# Side-chain replacements in a nanobody designed against a PqqD family protein

The target was a PqqD family protein from Eubacteriales, or possibly one domain of it: MRTNKDFVKRNIGGENILVAVGDASQIFNGMISLNTVASFIWDNVDECGDVDKLVKRVLETFEIDEETARKDVEGFTGEFMQLGMIIEN

The starting binder was a 115-residue nanobody: QVQLVESGGALVQPGGSLRLSCAASGFTVSTGYMRWYRQAPGKEREWVAGMIASLGSISYEDSVKGRFTISRDDARNTVYLQMNSLKPEDTAVYYCNVYRRREYWGQGTQVTVSS

The predicted pose of the binder on its target:
Amino acid sequence: MRTNKDFVKRNIGGENILVAVGDASQIFNGMISLNTVASFIWDNVDECGDVDKLVKRVLETFEIDEETARKDVEGFTGEFMQLGMIIEN
Amino acid sequence: QVQLVESGGALVQPGGSLRLSCAASGFTVSTGYMRWYRQAPGKEREWVAGMIASLGSISYEDSVKGRFTISRDDARNTVYLQMNSLKPEDTAVYYCNVYRRREYWGQGTQVTVSS
């Protein structure tokens, strides 16, 4: 999996957002807010490439158990894919 | 199959309030990008409000900010548009829409704001 380059992450006023550009701007109106965990996952998708590596990186960074980390990673990456924000290889 | 059915459109007086409903089937409204659009006579369809519930992201077109509120009821799998302080220029057919891999549209509900 990899991030779609039609979405650019910005930090505005301390808030992490995705900004749709190119073709994605015809679908997404306004800014897309990301919470801390969603933002972290976004930043690590391209380097990690899969759920298992993302889960490992979340566990190294956050004080949460593996079950919670896996649920969050699967939940956010699944939603990002349905919205076209992440692309399968 | 994804289906969206709007309801609640009515004739209301200026300054009045109205709540539109969008009953969804084939997916859960806690997922995807749920949106409201409207089309006034002789005008192009325009985006009004949107919600990405999974990300907690809600946004509005400038002319409805502070007057309209998008919300959802997960138990009923329904999205709402609460419209307050209605004006004649809000008169339109209102459409529910979801983007999840592709777009799906409802058939619309007529809102008329007139004395």
């Amino acid at each position: 999996m990899r991030t779609n380059k039609d979405f650019v992450k910005r930090n505005i006023g301390g808030e992490n957002i995705l900004v749709a550009v190119g073709d994605a701007s015809q679908i997404f109106n306004g800014m897309i807010s990301l919470n801390t965990v969603a933002s972290f996952i976004w930043d690590n998708v391209d380097e990690c490439g899969d759920v298992d590596k993302l889960v490992k990186r979340v566990l190294e960074t956050f004080e949460i158990d593996e079950e919670t980390a896996r649920k969050d990673v699967e939940g956010f990456t699944g939603e990002f894919m349905q919205l076209g924000m992440i692309i399968e290889n | 199959q994804v289906q969206l059915v709007e309801s609640g459109g009515a004739l209301v007086q200026p300054g009045g309030s109205l709540r539109l409903s969008c009953a969804a089937s084939g997916f859960t409204v806690s997922t995807g990008y749920m949106r409201w659009y409207r089309q006034a006579p002789g005008k192009e369809r325009e985006w009004v409000a949107g919600m990405i519930a999974s990300l907690g992201s809600i946004s509005y077109e400038d002319s409805v900010k502070g007057r309209f509120t998008i919300s959802r009821d997960d138990a009923r799998n329904t999205v709402y548009l609460q419209m307050n302080s209605l004006k004649p220029e809000d008169t339109a057919v209102y459409y529910c829409n979801v983007y999840r891999r592709r777009e799906y549209w409802g058939q619309g509900t007529q809102v008329t704001v007139s004395s």

The site had two parts. One was a mostly loop stretch of the target from I27 to N35, which offered backbone hydrogen-bonding groups alongside the nonpolar side chains of I27, F28, I32 and L34. The other was a helix bearing hydrophobic F76, F80 and L83 and polar E79 and Q82. The nanobody's CDR1 and CDR3 each touched both parts, and CDR2 reached between them. Numbering runs sequentially along each chain and follows no antibody scheme.

All the structures and binding effects described here were computed, and none was measured. Each step was made on the best design so far and compared with it.

## Step 1: G32->R

In CDR1, G32->R was predicted to be a strongly affinity-reducing change. The binder's glycine had made a backbone hydrogen bond to the target's E79, but the variant could not be placed reliably on the target. Arginine near a glutamate looks attractive on paper. However, a backbone this close to the target may leave no room for a side chain, or may need a conformation that only glycine adopts easily.

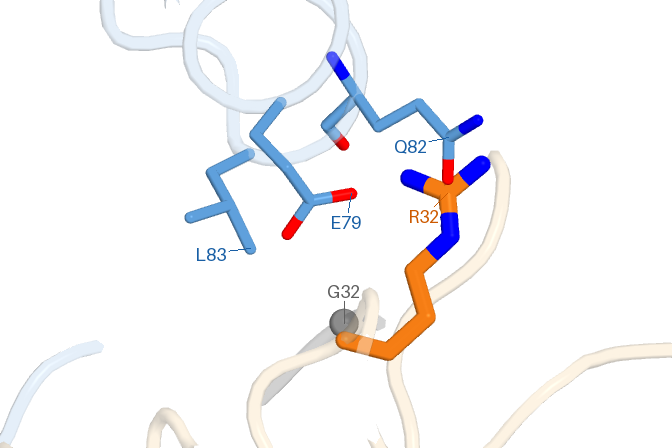
G32->R, laid onto the earlier design's pose near target E79, Q82 and L83, with the old side chain gray, the new one orange and target residues blue. These views use one predicted model apiece and draw its polar contacts as dashes; the text follows the consensus of the predictions, so the two can differ.

## Step 2: L55->H

In the prediction, L55->H in CDR2 seemed to hurt binding badly. The leucine had rested against the target's L34, F76 and F80, whereas histidine gave no dependable model of the complex. Burying its polar ring nitrogens among those hydrophobic side chains would probably cost their hydration and return little.

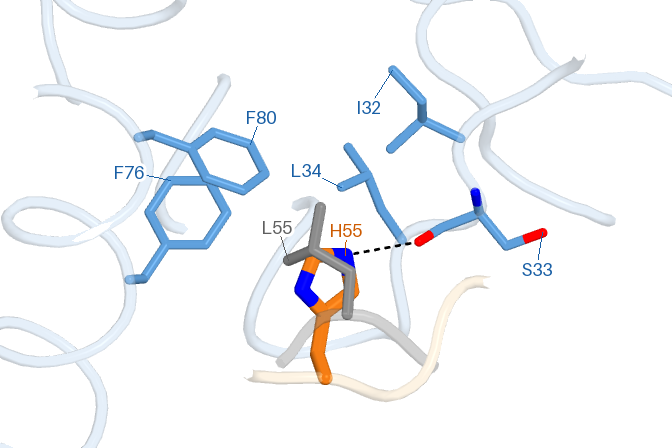
L55->H with target I32, S33, L34, F76 and F80.

## Step 3: G32->T

Predicted affinity fell sharply after G32->T. As with arginine, the binding mode became uncertain, so the backbone bond to the target's E79 could not be assessed. Threonine is much smaller and uncharged, which suggested that the trouble lay in giving up glycine's compactness or backbone freedom.

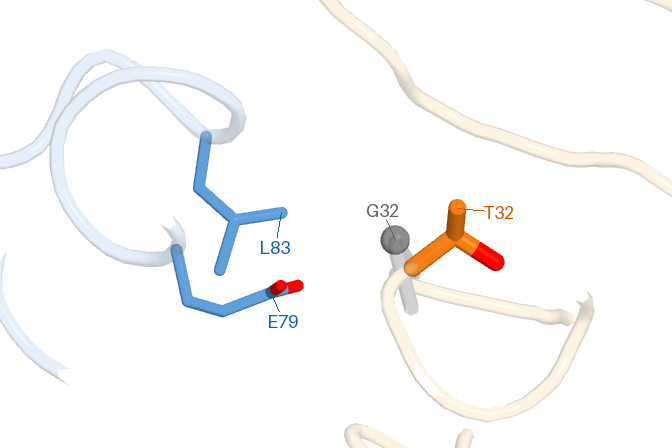
G32->T beside target E79 and L83.

## Step 4: S57->M

S57->M, in CDR2, yielded a binder predicted to be looser. The serine had hydrogen-bonded to the backbone of the target's S33, and methionine exchanged that bond for nonpolar contact with the target's I32. An exposed stretch of backbone needs polar partners, and the added hydrophobic contact apparently did not repay the loss of one.

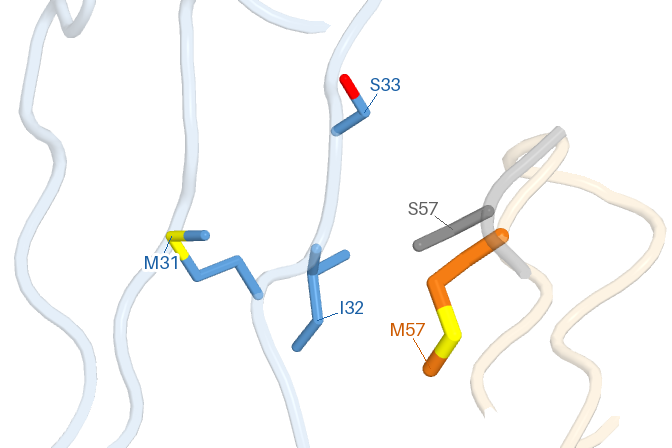
S57->M alongside target M31, I32 and S33.

## Step 5: S59->N

Also in CDR2, S59->N was predicted to be beneficial for binding. The serine had only grazed the target's N29. Asparagine lay against the target's G30 and hydrogen-bonded to the backbone of its M31, so the longer polar side chain seemed to span a gap that serine could not. N59 was carried forward.

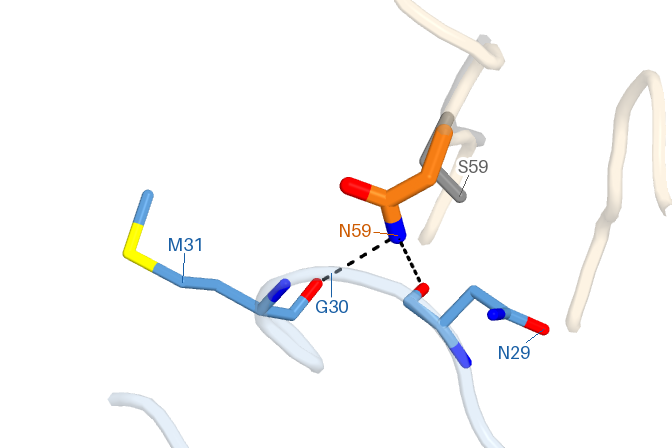
S59->N with target N29, G30 and M31.

## Step 6: L55->F

L55->F was an affinity-enhancing change in the calculation. Phenylalanine kept the leucine's contacts with the target's L34, F76 and F80 and extended them to I32, A38, E79, L83 and M85. Its backbone also hydrogen-bonded to that of the target's N35, and the backbone of the binder's S54 gained a bond to the same residue.

The larger nonpolar ring probably filled a pocket that leucine had only partly occupied, seating CDR2 more closely against the target loop. F55 joined N59 in the best design so far.

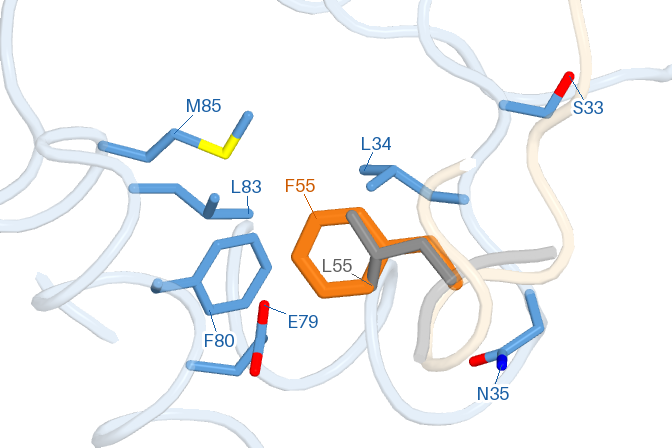
L55->F among target S33, L34, N35, E79, F80, L83 and M85.

## Step 7: S54->R

In CDR2, S54->R seemed to help binding, as modelled. The serine had touched the target's E79 and made the backbone bond to N35. Arginine retained both, stretched along the target helix over G75 and F76, and hydrogen-bonded to the backbone of G75. Elsewhere, the binder's Y33 gained a bond to the target's N29 and its R100 settled against Q82, while F55 lost contact with the target's I32.

No salt bridge to E79 appeared, so the gain may have come from a longer side chain covering more of the helix. R54 was kept along with F55 and N59.

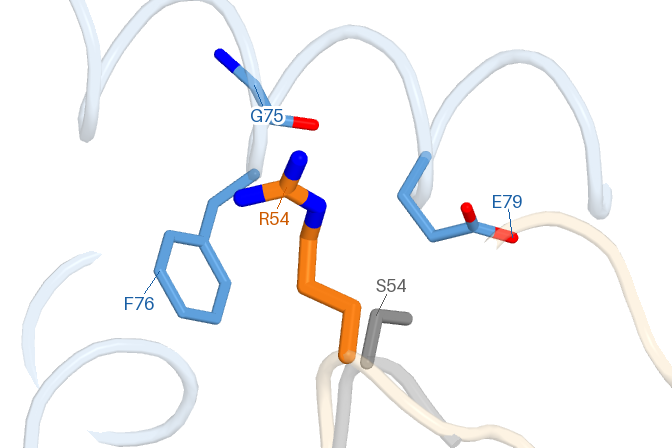
S54->R with target G75, F76 and E79.

## Step 8: I52->L

Computed affinity was greatly reduced after I52->L in CDR2. Isoleucine had contacted the target's F28 and L83; leucine kept L83 but traded F28 for I32. The binder's Y33 also lost a bond to the target's N29, and R54 lost its bond to G75, although N59 regained contact with G30.

The two residues are isomers, so shape was the likely issue. Moving the branch one carbon outward may have spoiled the fit against F28 and shifted neighbouring contacts. I52 stayed.

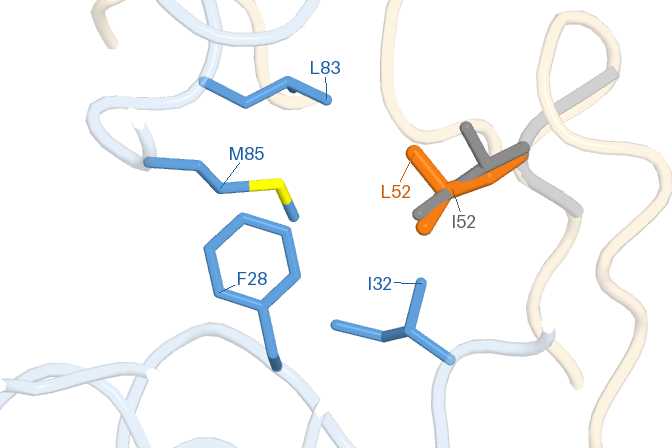
I52->L among target F28, I32, L83 and M85.

## Step 9: R101->Q

R101->Q, in CDR3, yielded a binder predicted to be about equivalent to the best design so far. Both residues leaned on the target's Q82 and made the same backbone-to-backbone hydrogen bond with it. That bond needs no particular side chain, and the positive charge appeared dispensable. With nothing gained, R101 remained.

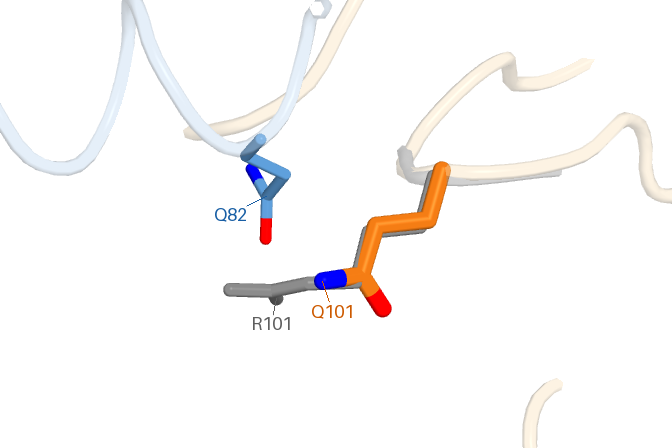
R101->Q next to target Q82.

## Step 10: Y99->L

Y99->L, also in CDR3, was predicted to be detrimental to binding. The tyrosine had covered the target's I27, F28 and L83. Leucine reached F28 and L83 but not I27, and the binder's Y33 lost a bond to the target's N29. Hydrophobicity alone was apparently insufficient, and this broad patch seemed to suit the length and flat face of an aromatic ring.

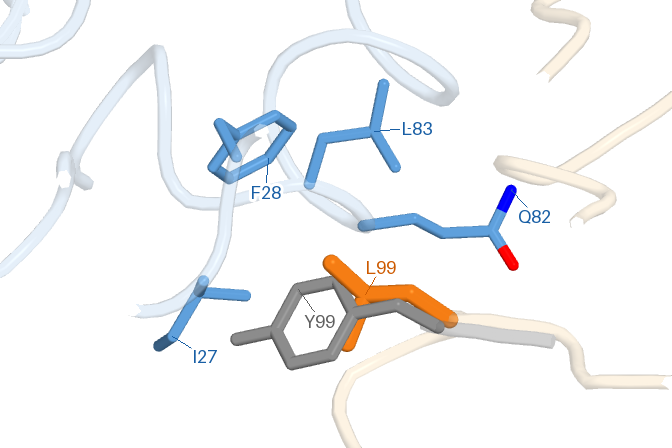
Y99->L with target I27, F28, Q82 and L83.

## Step 11: Y33->L

In CDR1, Y33->L came out as an affinity-neutral change in the prediction. The tyrosine had lain against the target's F28 and hydrogen-bonded to both the backbone and side chain of N29. Leucine kept only the F28 contact, but the binder's R35 picked up a bond to N29 and F55 again touched the target's I32. Either the tyrosine's bonds contributed little or these adjustments made up for them. Y33 was retained.

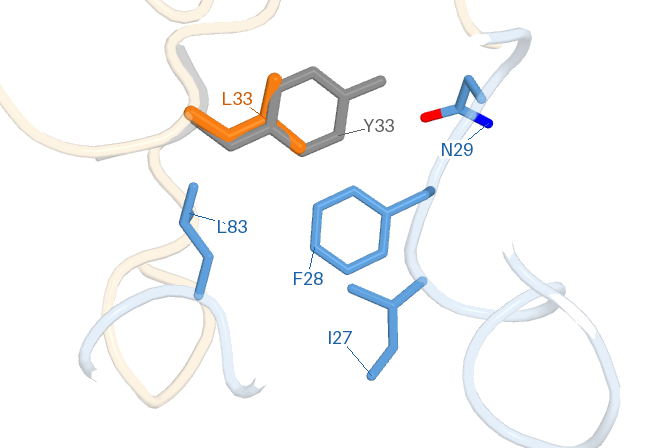
Y33->L with target I27, F28, N29 and L83.

## Step 12: Y33->H

Y33->H seemed to hurt binding in the model. Like leucine, histidine kept the contact with the target's F28 and lost the bonds to N29, but this time no compensating contacts appeared. Its small polar ring was probably also a poorer partner for F28 than either tyrosine or leucine.

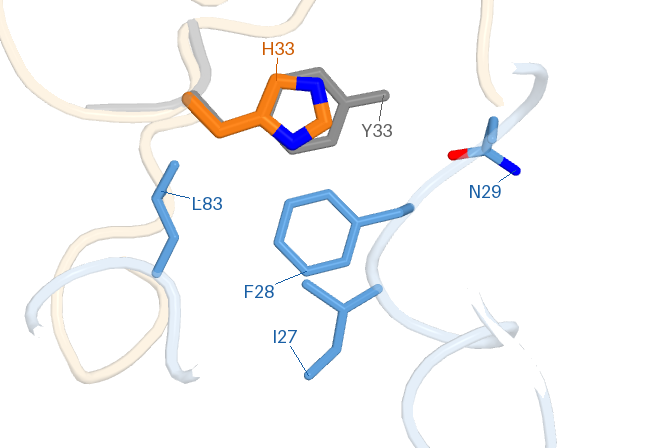
Y33->H with target I27, F28, N29 and L83.

## Step 13: R54->L

Predicted affinity was essentially unchanged after R54->L. Leucine preserved the backbone bond to the target's N35 and the contacts with F76 and E79. It gave up both the contact and the bond with G75, and the binder's Y33 lost a bond to the target's N29.

This supported the idea that arginine had helped mainly by covering the helix around F76, with neither its charge nor its bond to G75 essential. R54 stayed in place.

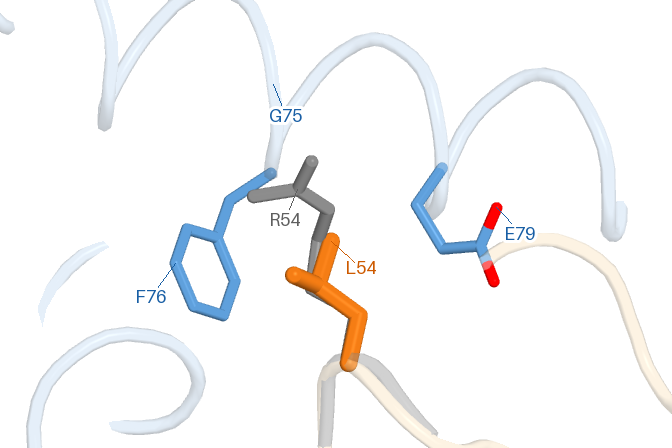
R54->L with target G75, F76 and E79.

## Step 14: F55->Y

F55->Y yielded a binder expected to be far looser. Tyrosine still touched the target's F76, E79 and F80 but lost L34, A38, L83 and M85, and the backbone bonds from binder positions 54 and 55 to the target's N35 both disappeared. The binder's S57 lost contact with the target's S33 and gained a bond to the backbone of M31. Its N59 touched G30, and its Y33 lost a bond to N29.

A single added hydroxyl had thus rearranged the contacts of CDR2. Taken with the histidine result, this pointed to a snug pocket with little tolerance for polar groups.

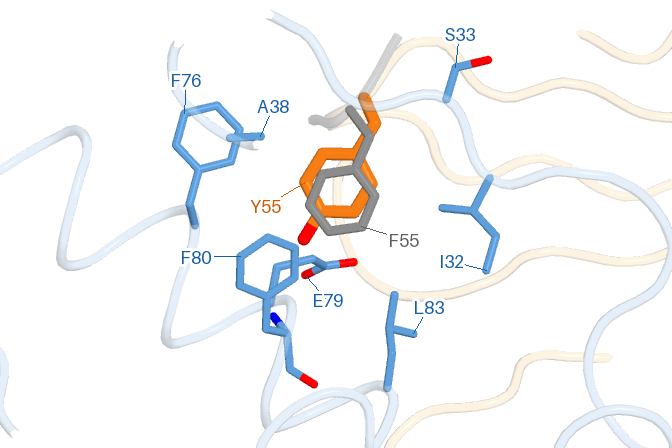
F55->Y among target I32, S33, A38, F76, E79, F80 and L83.

## Step 15: G32->R

Applied now to the binder carrying R54, F55 and N59, G32->R was predicted to be severely detrimental. The glycine had still been making its backbone bond to the target's E79, and arginine again left the complex without a trustworthy arrangement. The improvements in CDR2 evidently had not relieved the constraint in CDR1.

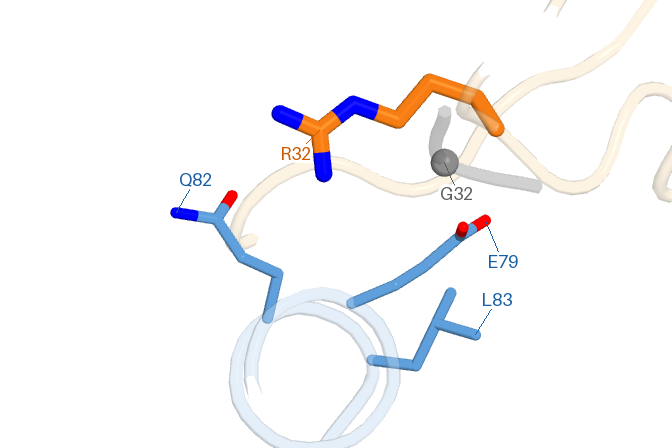
G32->R near target E79, Q82 and L83.

## Step 16: T31->R

In CDR1, T31->R was computed to be an affinity-reducing change. The threonine by now only brushed the target's E79 and Q82, and arginine did no more, forming no salt bridge with the glutamate. The contacts did not explain the loss, and T31 remained.

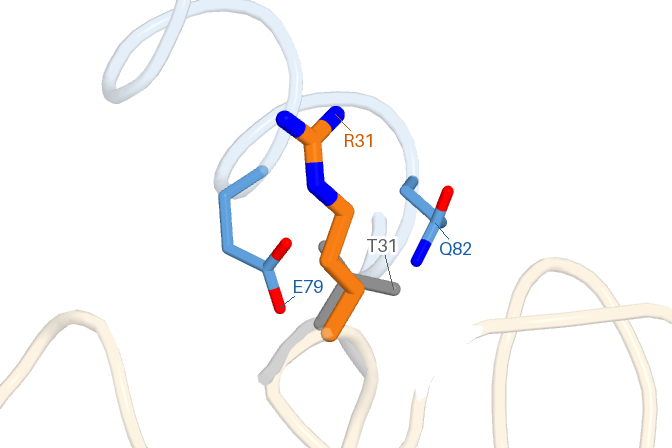
T31->R near target E79 and Q82.

## Step 17: Y33->D

Y33->D seemed, by prediction, to hurt binding greatly. Where tyrosine had engaged the target's F28 and N29, aspartate gave no credible placement of the binder. A short, charged side chain would be costly to bury beside F28, consistent with leucine being tolerated here while histidine fared worse.

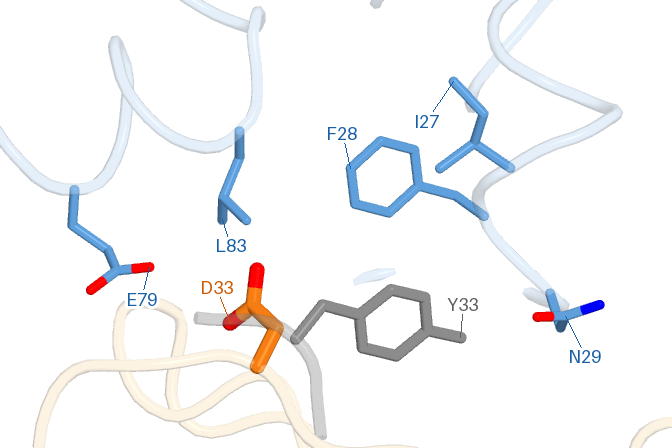
Y33->D, laid onto the earlier design's pose, with target I27, F28, N29, E79 and L83.

## The final design

The best design overall came from step 7 and carried S54->R/L55->F/S59->N, all in CDR2. It was predicted to bind far better than the starting nanobody, and its interface was modelled with confidence.

Its sequence was: QVQLVESGGALVQPGGSLRLSCAASGFTVSTGYMRWYRQAPGKEREWVAGMIARFGSINYEDSVKGRFTISRDDARNTVYLQMNSLKPEDTAVYYCNVYRRREYWGQGTQVTVSS

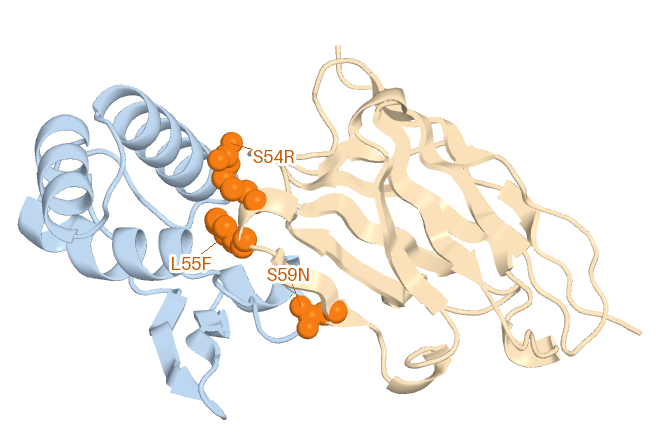
The whole final complex, with the target pale blue, the binder pale orange and the side chains that differ from the start shown as orange spheres.

## What this target wants from a binder

The predictions favored a hydrophobic centre, with phenylalanine at binder position 55 filling the pocket lined by the target's L34, A38, F76, F80, L83 and M85. Beside it, the patch around the target's F28 was best served by isoleucine at 52, tyrosine at 99, and tyrosine or leucine at 33. Position 54 favored a side chain long enough to cover the target's F76, with arginine and leucine performing alike.

Around that centre, the models favored hydrogen bonds involving main-chain atoms. The binder's S57 and N59 supplied compact polar partners for the backbone of the target's S33 and M31, while the binder's own backbone met E79 at position 32, N35 at 54 and 55, and Q82 at 101, where glutamine served as well as arginine. The binder's R35, W47 and R100 also contacted the target, at I27, N29 and Q82 respectively, but were never varied.

The predictions argued most strongly against replacing the binder's G32, putting a polar ring at 55, changing the branching at 52 or placing aspartate at 33. Histidine at 33, methionine at 57, leucine at 99 and arginine at 31 were also disfavored. Throughout, close fit and backbone hydrogen bonding appeared to count for more than positive charge placed near the target's E79.